The starting design was an antibody Fv modelled against a DUF6088 family protein from Pseudomonas. Its loops lay across a helical stretch of the target and the strands beside it. No experiment supports the structures or outcomes described here; all of them were computed.

Target sequence: MKTLPQTILEQSRQLPEGGMLAARDFLHLGSRAAVDQAFSRLAKAGLLIRVLRGLYVAPVTSRFGTRAPAVEKVVQALAQKTQDVITDSGARAANGLG

Starting design: VH: QVQLVQSGAEVKKPGASVKVSCKASGYIFTLFDISWVRQAPGQGLEWMGVIDGGGYTDYAQKLQGRVTMTTDTSTSTAYMELRSLRSDDTAVYYCARTVLALMVVWGQGTTVTVSS VL: DIQMTQSPSSLSASVGDRVTITCRASEDIFVGLSWYQQKPGKAPKLLIYAISVRNTGVPSRFSGSGSGTDFTLTISSLQPEDFATYYCQQDSTYETFGQGTKLEIK

Predicted starting complex, target first:
Amino acid sequence: MKTLPQTILEQSRQLPEGGMLAARDFLHLGSRAAVDQAFSRLAKAGLLIRVLRGLYVAPVTSRFGTRAPAVEKVVQALAQKTQDVITDSGARAANGLG
Amino acid sequence: QVQLVQSGAEVKKPGASVKVSCKASGYIFTLFDISWVRQAPGQGLEWMGVIDGGGYTDYAQKLQGRVTMTTDTSTSTAYMELRSLRSDDTAVYYCARTVLALMVVWGQGTTVTVSS
Amino acid sequence: DIQMTQSPSSLSASVGDRVTITCRASEDIFVGLSWYQQKPGKAPKLLIYAISVRNTGVPSRFSGSGSGTDFTLTISSLQPEDFATYYCQQDSTYETFGQGTKLEIK
Repeated sequence: MKTLPQTILEQSRQLPEGGMLAARDFLHLGSRAAVDQAFSRLAKAGLLIRVLRGLYVAPVTSRFGTRAPAVEKVVQALAQKTQDVITDSGARAANGLG
Repeated sequence: QVQLVQSGAEVKKPGASVKVSCKASGYIFTLFDISWVRQAPGQGLEWMGVIDGGGYTDYAQKLQGRVTMTTDTSTSTAYMELRSLRSDDTAVYYCARTVLALMVVWGQGTTVTVSS
Repeated sequence: DIQMTQSPSSLSASVGDRVTITCRASEDIFVGLSWYQQKPGKAPKLLIYAISVRNTGVPSRFSGSGSGTDFTLTISSLQPEDFATYYCQQDSTYETFGQGTKLEIK
């Protein structure tokens, strides 16, 4: 049986450098408080890096240690994620005859 | 178009409470967070806290215990209540729709004056 | 709490000038830095997020740069509508704003 932190870490390892994990995408696995706590503990342990409130990236790991993902890759991923959220929201509002 | 319309100006005495409303339109209310920011006269912006679509809240440390943020999803309205008011709580209070952690659309502001 | 210190607190400039405003975080905030513009009597407006990404509709004369703890907002050729107060904000651990930089016409 996998714990919530184990599930988060497993998913983080499947992302390319600069790929993001949003706490809001894990609410099927626990309460908002439990999910936020899991992410916070992983970040405190150095296993994730906080980008913004509720948004995280994995460090780049090798046999020689860990480092933060390249800033340019994180900025690009964040810009894409932000635009995706805006686009989805606009489509939903238009379809709802807002 | 996304719009946030706030309640009108309030004048309060020290020790009272104020509850500011923020009515949202143009989007599915529960999909995005509402942040609250205040600005004392001639001063900078101060983040107060955030409430998500499910009612989860996170408050600025200095306001913990005095502030309560709520929503009414049936009316697409967010509320911010500040208790035990002091003269230094005099400010314009803003709500903002938050995309991820970014305050993209802002309400017009609500002036709250706390005076004897 | 992460403290954000802007400099200068105010400056005067002429239309056409290149203007830089700096923001320093008390600890590493990685990429979690935004810039807001506020005109008197108006709500703030998001200009830049993630250090350097312009929000929709923001003119290309606005650019952001920096990393870690030190960040800069640059306006490459100042226009009359750019006279306002500018705020940086971090969102790495709770949101905090800088004190603001008031940009006035010379």

Binder residues carry H: or L: for the heavy or light chain, target residues have no prefix, and numbering runs sequentially along each chain rather than by an antibody scheme.

The light chain covered a largely nonpolar patch, with L:Phe30 against Ile49, Val51 and Val74, and the framework residue L:Tyr49 against Ala79 and Thr82. The heavy chain continued along the helical surface, placing H:Leu100 on Lys81 and Thr82, H:Phe32 on Val85 and Ser89, and H:Ile28 on Arg92. Salt bridges joined H:Asp52 to Arg32, and both H:Asp58 and L:Glu95 to Arg53. Each mutant was built on and compared with the best design so far, called the reference.

L:F30N + L:T93G came out far behind the starting design in the prediction. The mutant could not be placed reliably on the target, so its contacts are unknown. L:Thr93 had only grazed Arg50, whereas the L:Phe30 ring had covered nonpolar side chains that a small, polar asparagine would suit poorly. That makes the ring the likelier loss, although glycine may also have loosened CDR-L3.

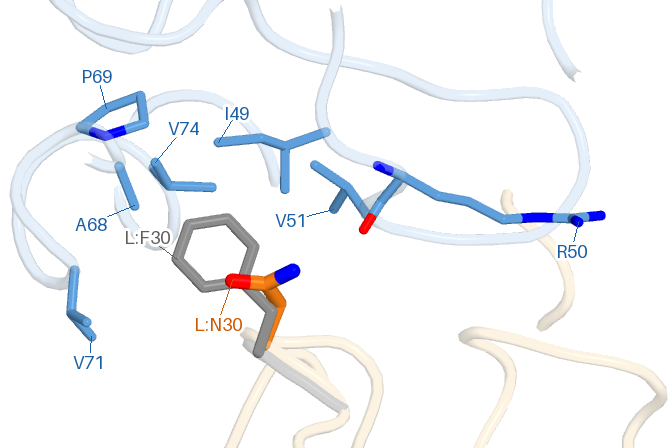
L:F30N laid onto the earlier design's pose near Ile49, Val51 and Val74, with the old side chain gray, the new one orange and target residues blue. Dashes in these pictures mark polar contacts in a single prediction; the text counts only contacts that most of the models share.

H:Y56H + L:S52G underperformed in silico. H:Tyr56 had rested against Arg32 and Ala33, and the smaller histidine kept only Arg32. Glycine at L:52 gave up the serine's faint contact with Val75. Both mutations took material from the interface, and either could have been responsible.

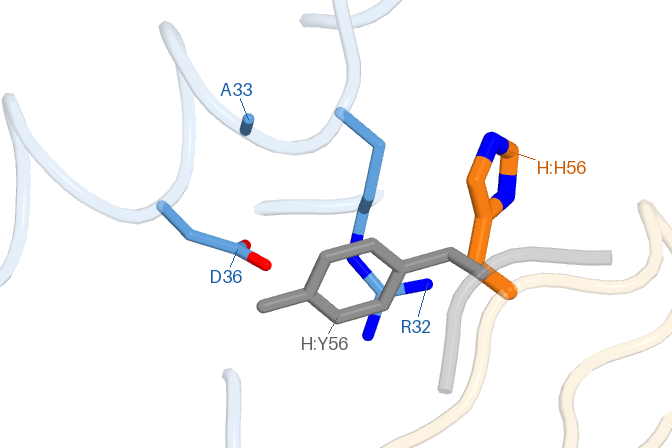
H:Y56H beside Arg32, Ala33 and Asp36.

With H:D52A + H:L100R, the design fell far behind in the prediction, and no dependable binding pose emerged. Alanine could not replace the salt bridge from H:Asp52 to Arg32. Meanwhile, arginine brought a positive charge to a position where leucine had leaned on Lys81 and Thr82. Losing an acid and adding a base plausibly both suited this positively charged surface badly.

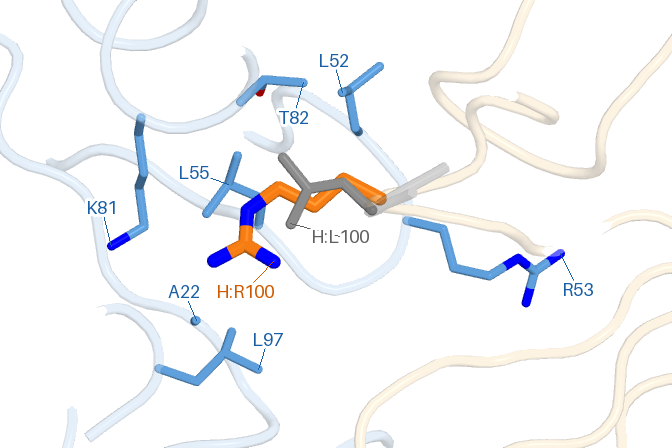
H:L100R near Leu52, Leu55, Lys81 and Thr82.

L:D91N + L:S92K outperformed the starting design in silico and became the reference. Asparagine at L:91 still lay against Leu52 but lacked the aspartate's backbone hydrogen bond to Arg53. Lysine at L:92 kept the serine's backbone hydrogen bond to Arg50, an interaction that needs no particular side chain. Neither gained a contact, so the contacts do not explain the improvement.

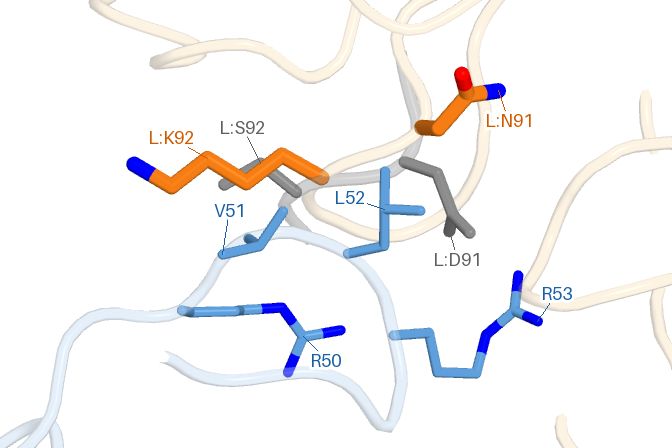
L:D91N + L:S92K alongside Arg50, Val51, Leu52 and Arg53.

L:Y49E + L:V53G came out behind in the prediction. Where the L:Tyr49 ring had sat against Ala79 and Thr82, glutamate only skimmed the helix, and glycine at L:53 lost the valine's hold on Ala79. L:Lys92 settled against Arg50, but H:Leu100 let go of Val85 and L:Asn91 of Leu52. The surface around Ala79 seemed to need nonpolar cover that neither replacement offered.

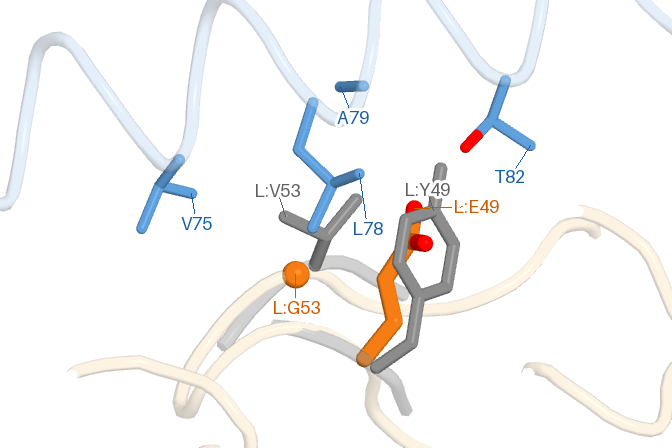
L:Y49E + L:V53G facing Leu78, Ala79 and Thr82.

The triple mutant H:V50S + H:V99H + L:Y49R underperformed the reference in silico. Serine at H:50 exchanged packing on Arg53 for a hydrogen bond, and histidine at H:99 kept Val85 but lost Ile86. Arginine at L:49 replaced the tyrosine's packing with hydrogen bonds to Thr82 and the Ala79 backbone, and it reached Ile86. The binder also shifted, bringing H:Leu102 onto Thr82 while CDR-H1 lost its packing on Ser89 and Arg92. The new hydrogen bonds apparently did not make up for what was displaced.

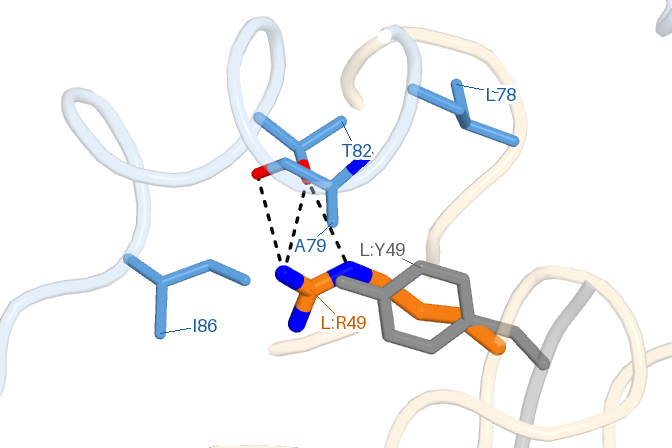
L:Y49R near Leu78, Ala79, Thr82 and Ile86.

H:L31K + L:N91A finished about level in the prediction, leaving the reference unchanged. Lysine at H:31 preserved the backbone hydrogen bond to Arg24 but lost the leucine's packing on Arg92. Alanine at L:91 gave up Leu52 and restored the backbone hydrogen bond to Arg53, while L:Lys92 gained packing on Arg50. These small gains and losses may have cancelled.

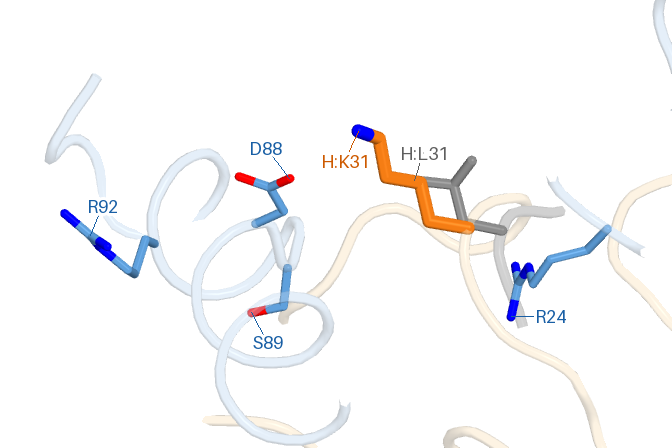
H:L31K near Arg24, Ser89 and Arg92.

H:L31I + H:L100F + H:L102Q came out ahead in the prediction, and all three mutations were carried forward. H:Leu100 had touched Lys81, Thr82 and Val85. Phenylalanine kept these and extended to Ala22, Arg24, Leu52 and Leu55, spanning the space between helix and strands. Isoleucine at H:31 added Ser89 to the leucine's contacts, while glutamine at H:102 remained only loosely engaged near Thr82. Elsewhere, H:Val99 gained Thr82 and L:Asn91 loosened from Leu52. The ring was the most visible change, but the gain belongs to the combination.

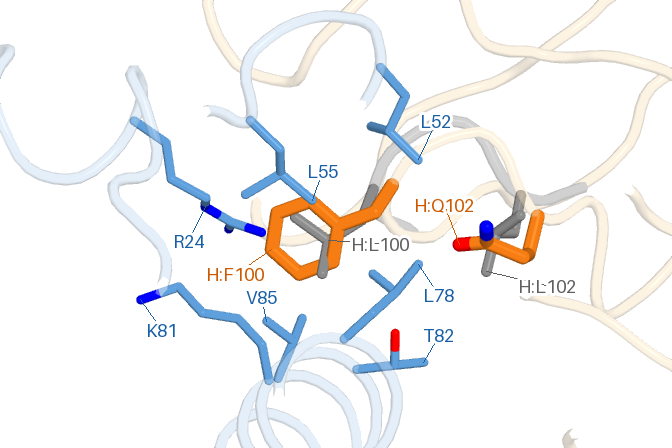
H:L100F + H:L102Q among Arg24, Leu52, Leu55, Leu78, Lys81, Thr82 and Val85.

L:S52L + L:N91D made no clear difference in silico and was not kept. Leucine at L:52 turned a glancing contact with Val75 into proper packing, and L:Ala50 reached Val75 too. Aspartate at L:91 stayed as loosely attached to Leu52 and Arg53 as asparagine had been. H:Gln102 gained a hydrogen bond to Thr82, but H:Val99 lost its contact there, and a salt bridge that the reference made between H:Asp33 and Arg53 disappeared. Returning to aspartate at no evident cost suggested that L:91 was fairly tolerant.

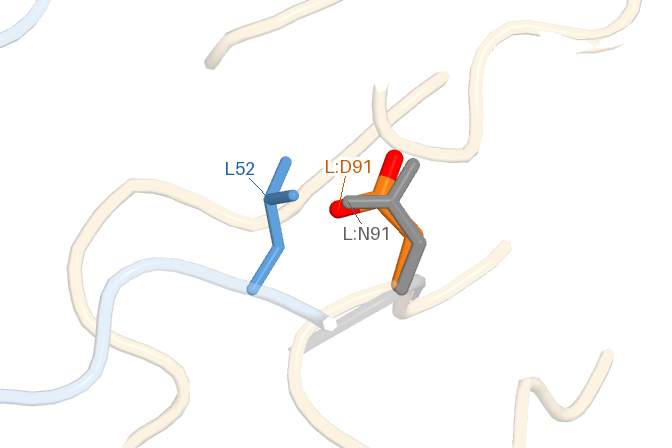
L:N91D next to Leu52.

H:Q102M + L:Y49G underperformed by a wide margin in silico. Methionine at H:102 lay against Leu78 more firmly than glutamine had, but glycine at L:49 abandoned Ala79 and Thr82 altogether. H:Ile31 also lost Arg92, and the Arg53 salt bridge from H:Asp33 gave way to one from L:Glu95. Glutamate, arginine and glycine at L:49 had now all appeared in losing mutants. Each came with other mutations, but together they pointed to the tyrosine as an important support.

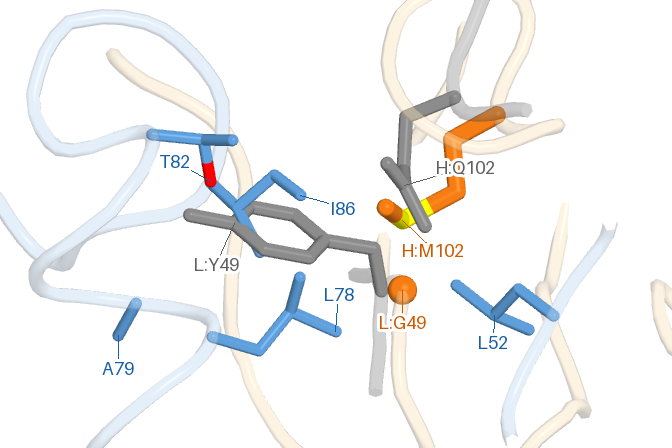
H:Q102M + L:Y49G around Leu52, Leu78, Ala79 and Thr82.

For H:D58E + H:F100N, the prediction was essentially a tie, and the reference stayed. Glutamate at H:58 kept the salt bridge to Arg53 and added packing against it. Asparagine at H:100 surrendered most of the ring's contacts, retaining Leu55 and forming a hydrogen bond to Thr82, while H:Ile31 lost its bond to Arg24. The new interactions may have compensated. Either way, a large ring at H:100 was not indispensable, despite its broad footprint.

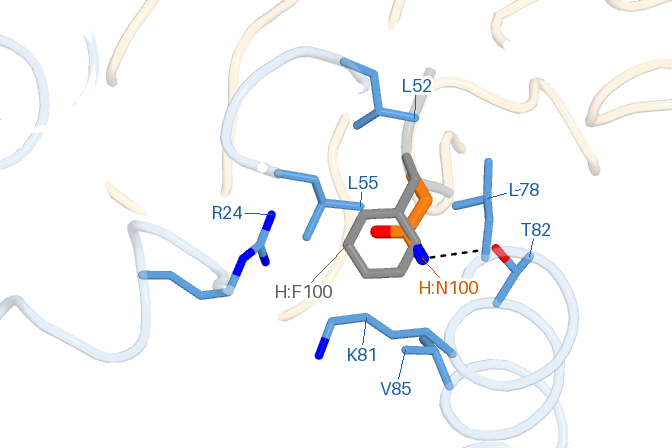
H:F100N among Arg24, Leu52, Leu55, Lys81, Thr82 and Val85.

H:Y27V + L:T93I ran even with the reference in silico and was set aside. Tyrosine at H:27 had brushed Ser89, and valine brushed Ala93 instead. Isoleucine at L:93 was as marginal to Arg50 as threonine had been. H:Asp33 picked up a salt bridge to Arg24 without an evident benefit. Both mutated positions lay at the rim, which probably explains their tolerance.

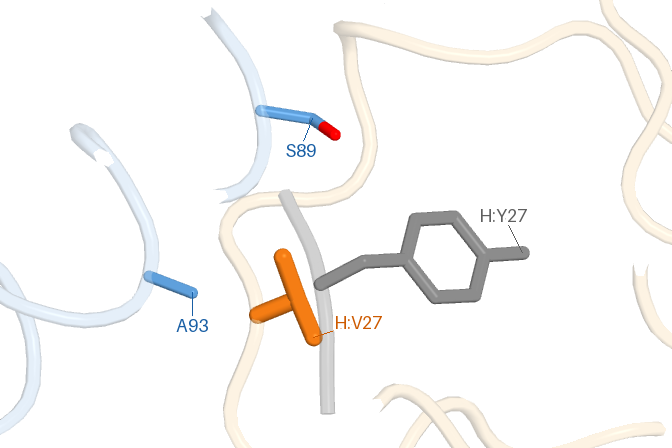
H:Y27V near Ser89 and Ala93.

H:A101P + L:V31I ended up behind in the prediction. Proline at H:101 pressed on Leu52, which alanine had only grazed, and isoleucine at L:31 added Val51 to the valine's contacts with Val74 and Val75. However, H:Phe100 lost Leu52 and L:Ala50 lost Leu78. The larger residues may have crowded their neighbours, or proline may have constrained CDR-H3 unhelpfully.

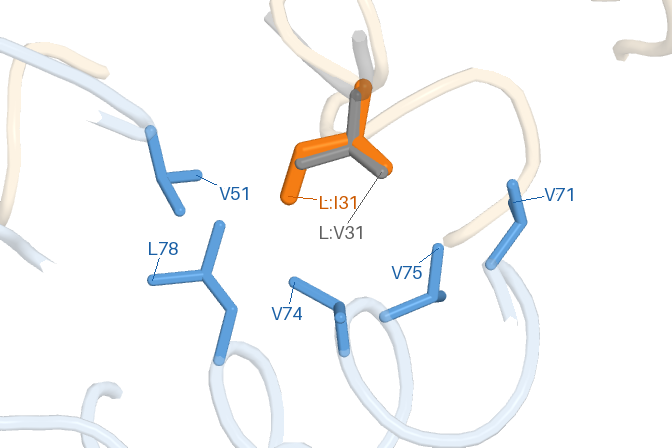
L:V31I against Val51, Val74, Val75 and Leu78.

H:V99I + L:N55E outperformed the reference in silico and took its place. Isoleucine at H:99 stayed on Val85 but dropped the valine's contact with Thr82, where H:Gln102 now packed and formed a hydrogen bond. Neither asparagine nor glutamate at L:55 made a lasting target contact. A better-seated CDR-H3 could explain the gain, as could longer-range attraction between the new acid and the basic target.

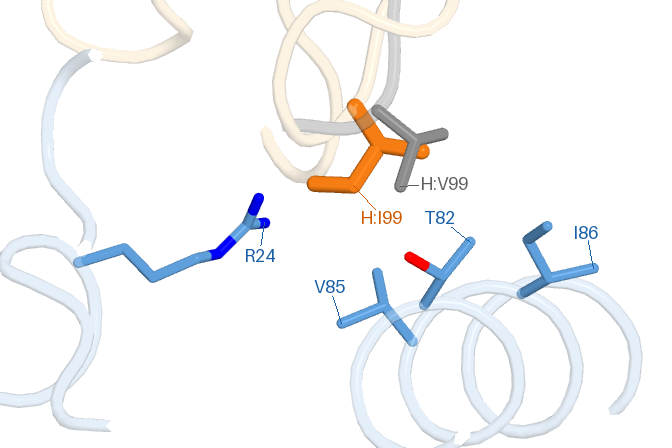
H:V99I near Thr82, Val85 and Ile86.

H:I28L + H:Y56F + L:F30L came out neither ahead nor behind in the prediction and was not adopted. Leucine at H:28 kept Arg92 and added Ala93. Phenylalanine at H:56 retained Arg32 and a backbone hydrogen bond to Arg53, but lost Ala33 and Asp36. Leucine at L:30 held Val51 without reaching Val74, and the salt bridge from H:Asp33 to Arg53 was lost. Set against the earlier histidine and asparagine mutants, this suggested that nonpolar bulk mattered more at H:56 and L:30 than the exact residue.

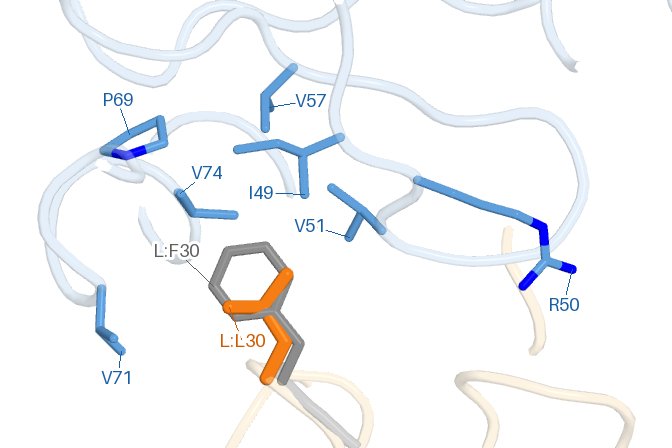
L:F30L near Ile49, Val51 and Val74.

The best design overall carried H:L31I + H:V99I + H:L100F + H:L102Q + L:N55E + L:D91N + L:S92K. It came out far ahead of the starting design in the prediction, with a confidently modelled interface.

Final design: VH: QVQLVQSGAEVKKPGASVKVSCKASGYIFTIFDISWVRQAPGQGLEWMGVIDGGGYTDYAQKLQGRVTMTTDTSTSTAYMELRSLRSDDTAVYYCARTIFAQMVVWGQGTTVTVSS VL: DIQMTQSPSSLSASVGDRVTITCRASEDIFVGLSWYQQKPGKAPKLLIYAISVRETGVPSRFSGSGSGTDFTLTISSLQPEDFATYYCQQNKTYETFGQGTKLEIK

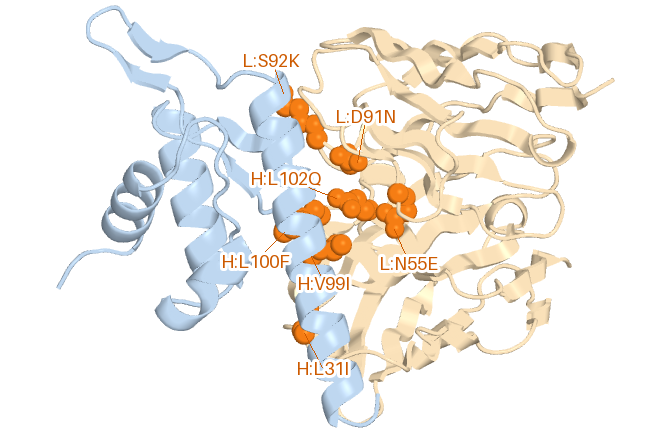
The whole final complex, with the target pale blue, the binder pale orange and side chains that differ from the start as orange spheres.

For this target, the predictions favored nonpolar cover along the helical surface and adjoining strands. That meant tyrosine at L:49 over Ala79 and Thr82, phenylalanine or leucine at L:30 against Val51, and compact side chains at L:31, L:50 and L:53. On the heavy chain, it meant H:Phe32 and H:Ile99 on Val85, with aliphatic residues at H:28 and H:31 on Arg92. Phenylalanine at H:100 bridged helix and strands, though asparagine was tolerated alongside H:Glu58, and H:Gln102 supplied a hydrogen bond to Thr82.

Around the target's arginines, the predictions favored acids, with H:Asp52 facing Arg32 and H:Asp33 and an acid at H:58 facing Arg53, together with tyrosine or phenylalanine at H:56. Positions H:27, L:91 and L:93 appeared more forgiving. Since mutations always came in groups, the warnings are inferences, but the predictions argued against replacing L:Tyr49, putting a small polar residue at L:30, cutting contact residues back to glycine, removing the acid at H:52 while adding a base at H:100, and enlarging H:101 and L:31 together.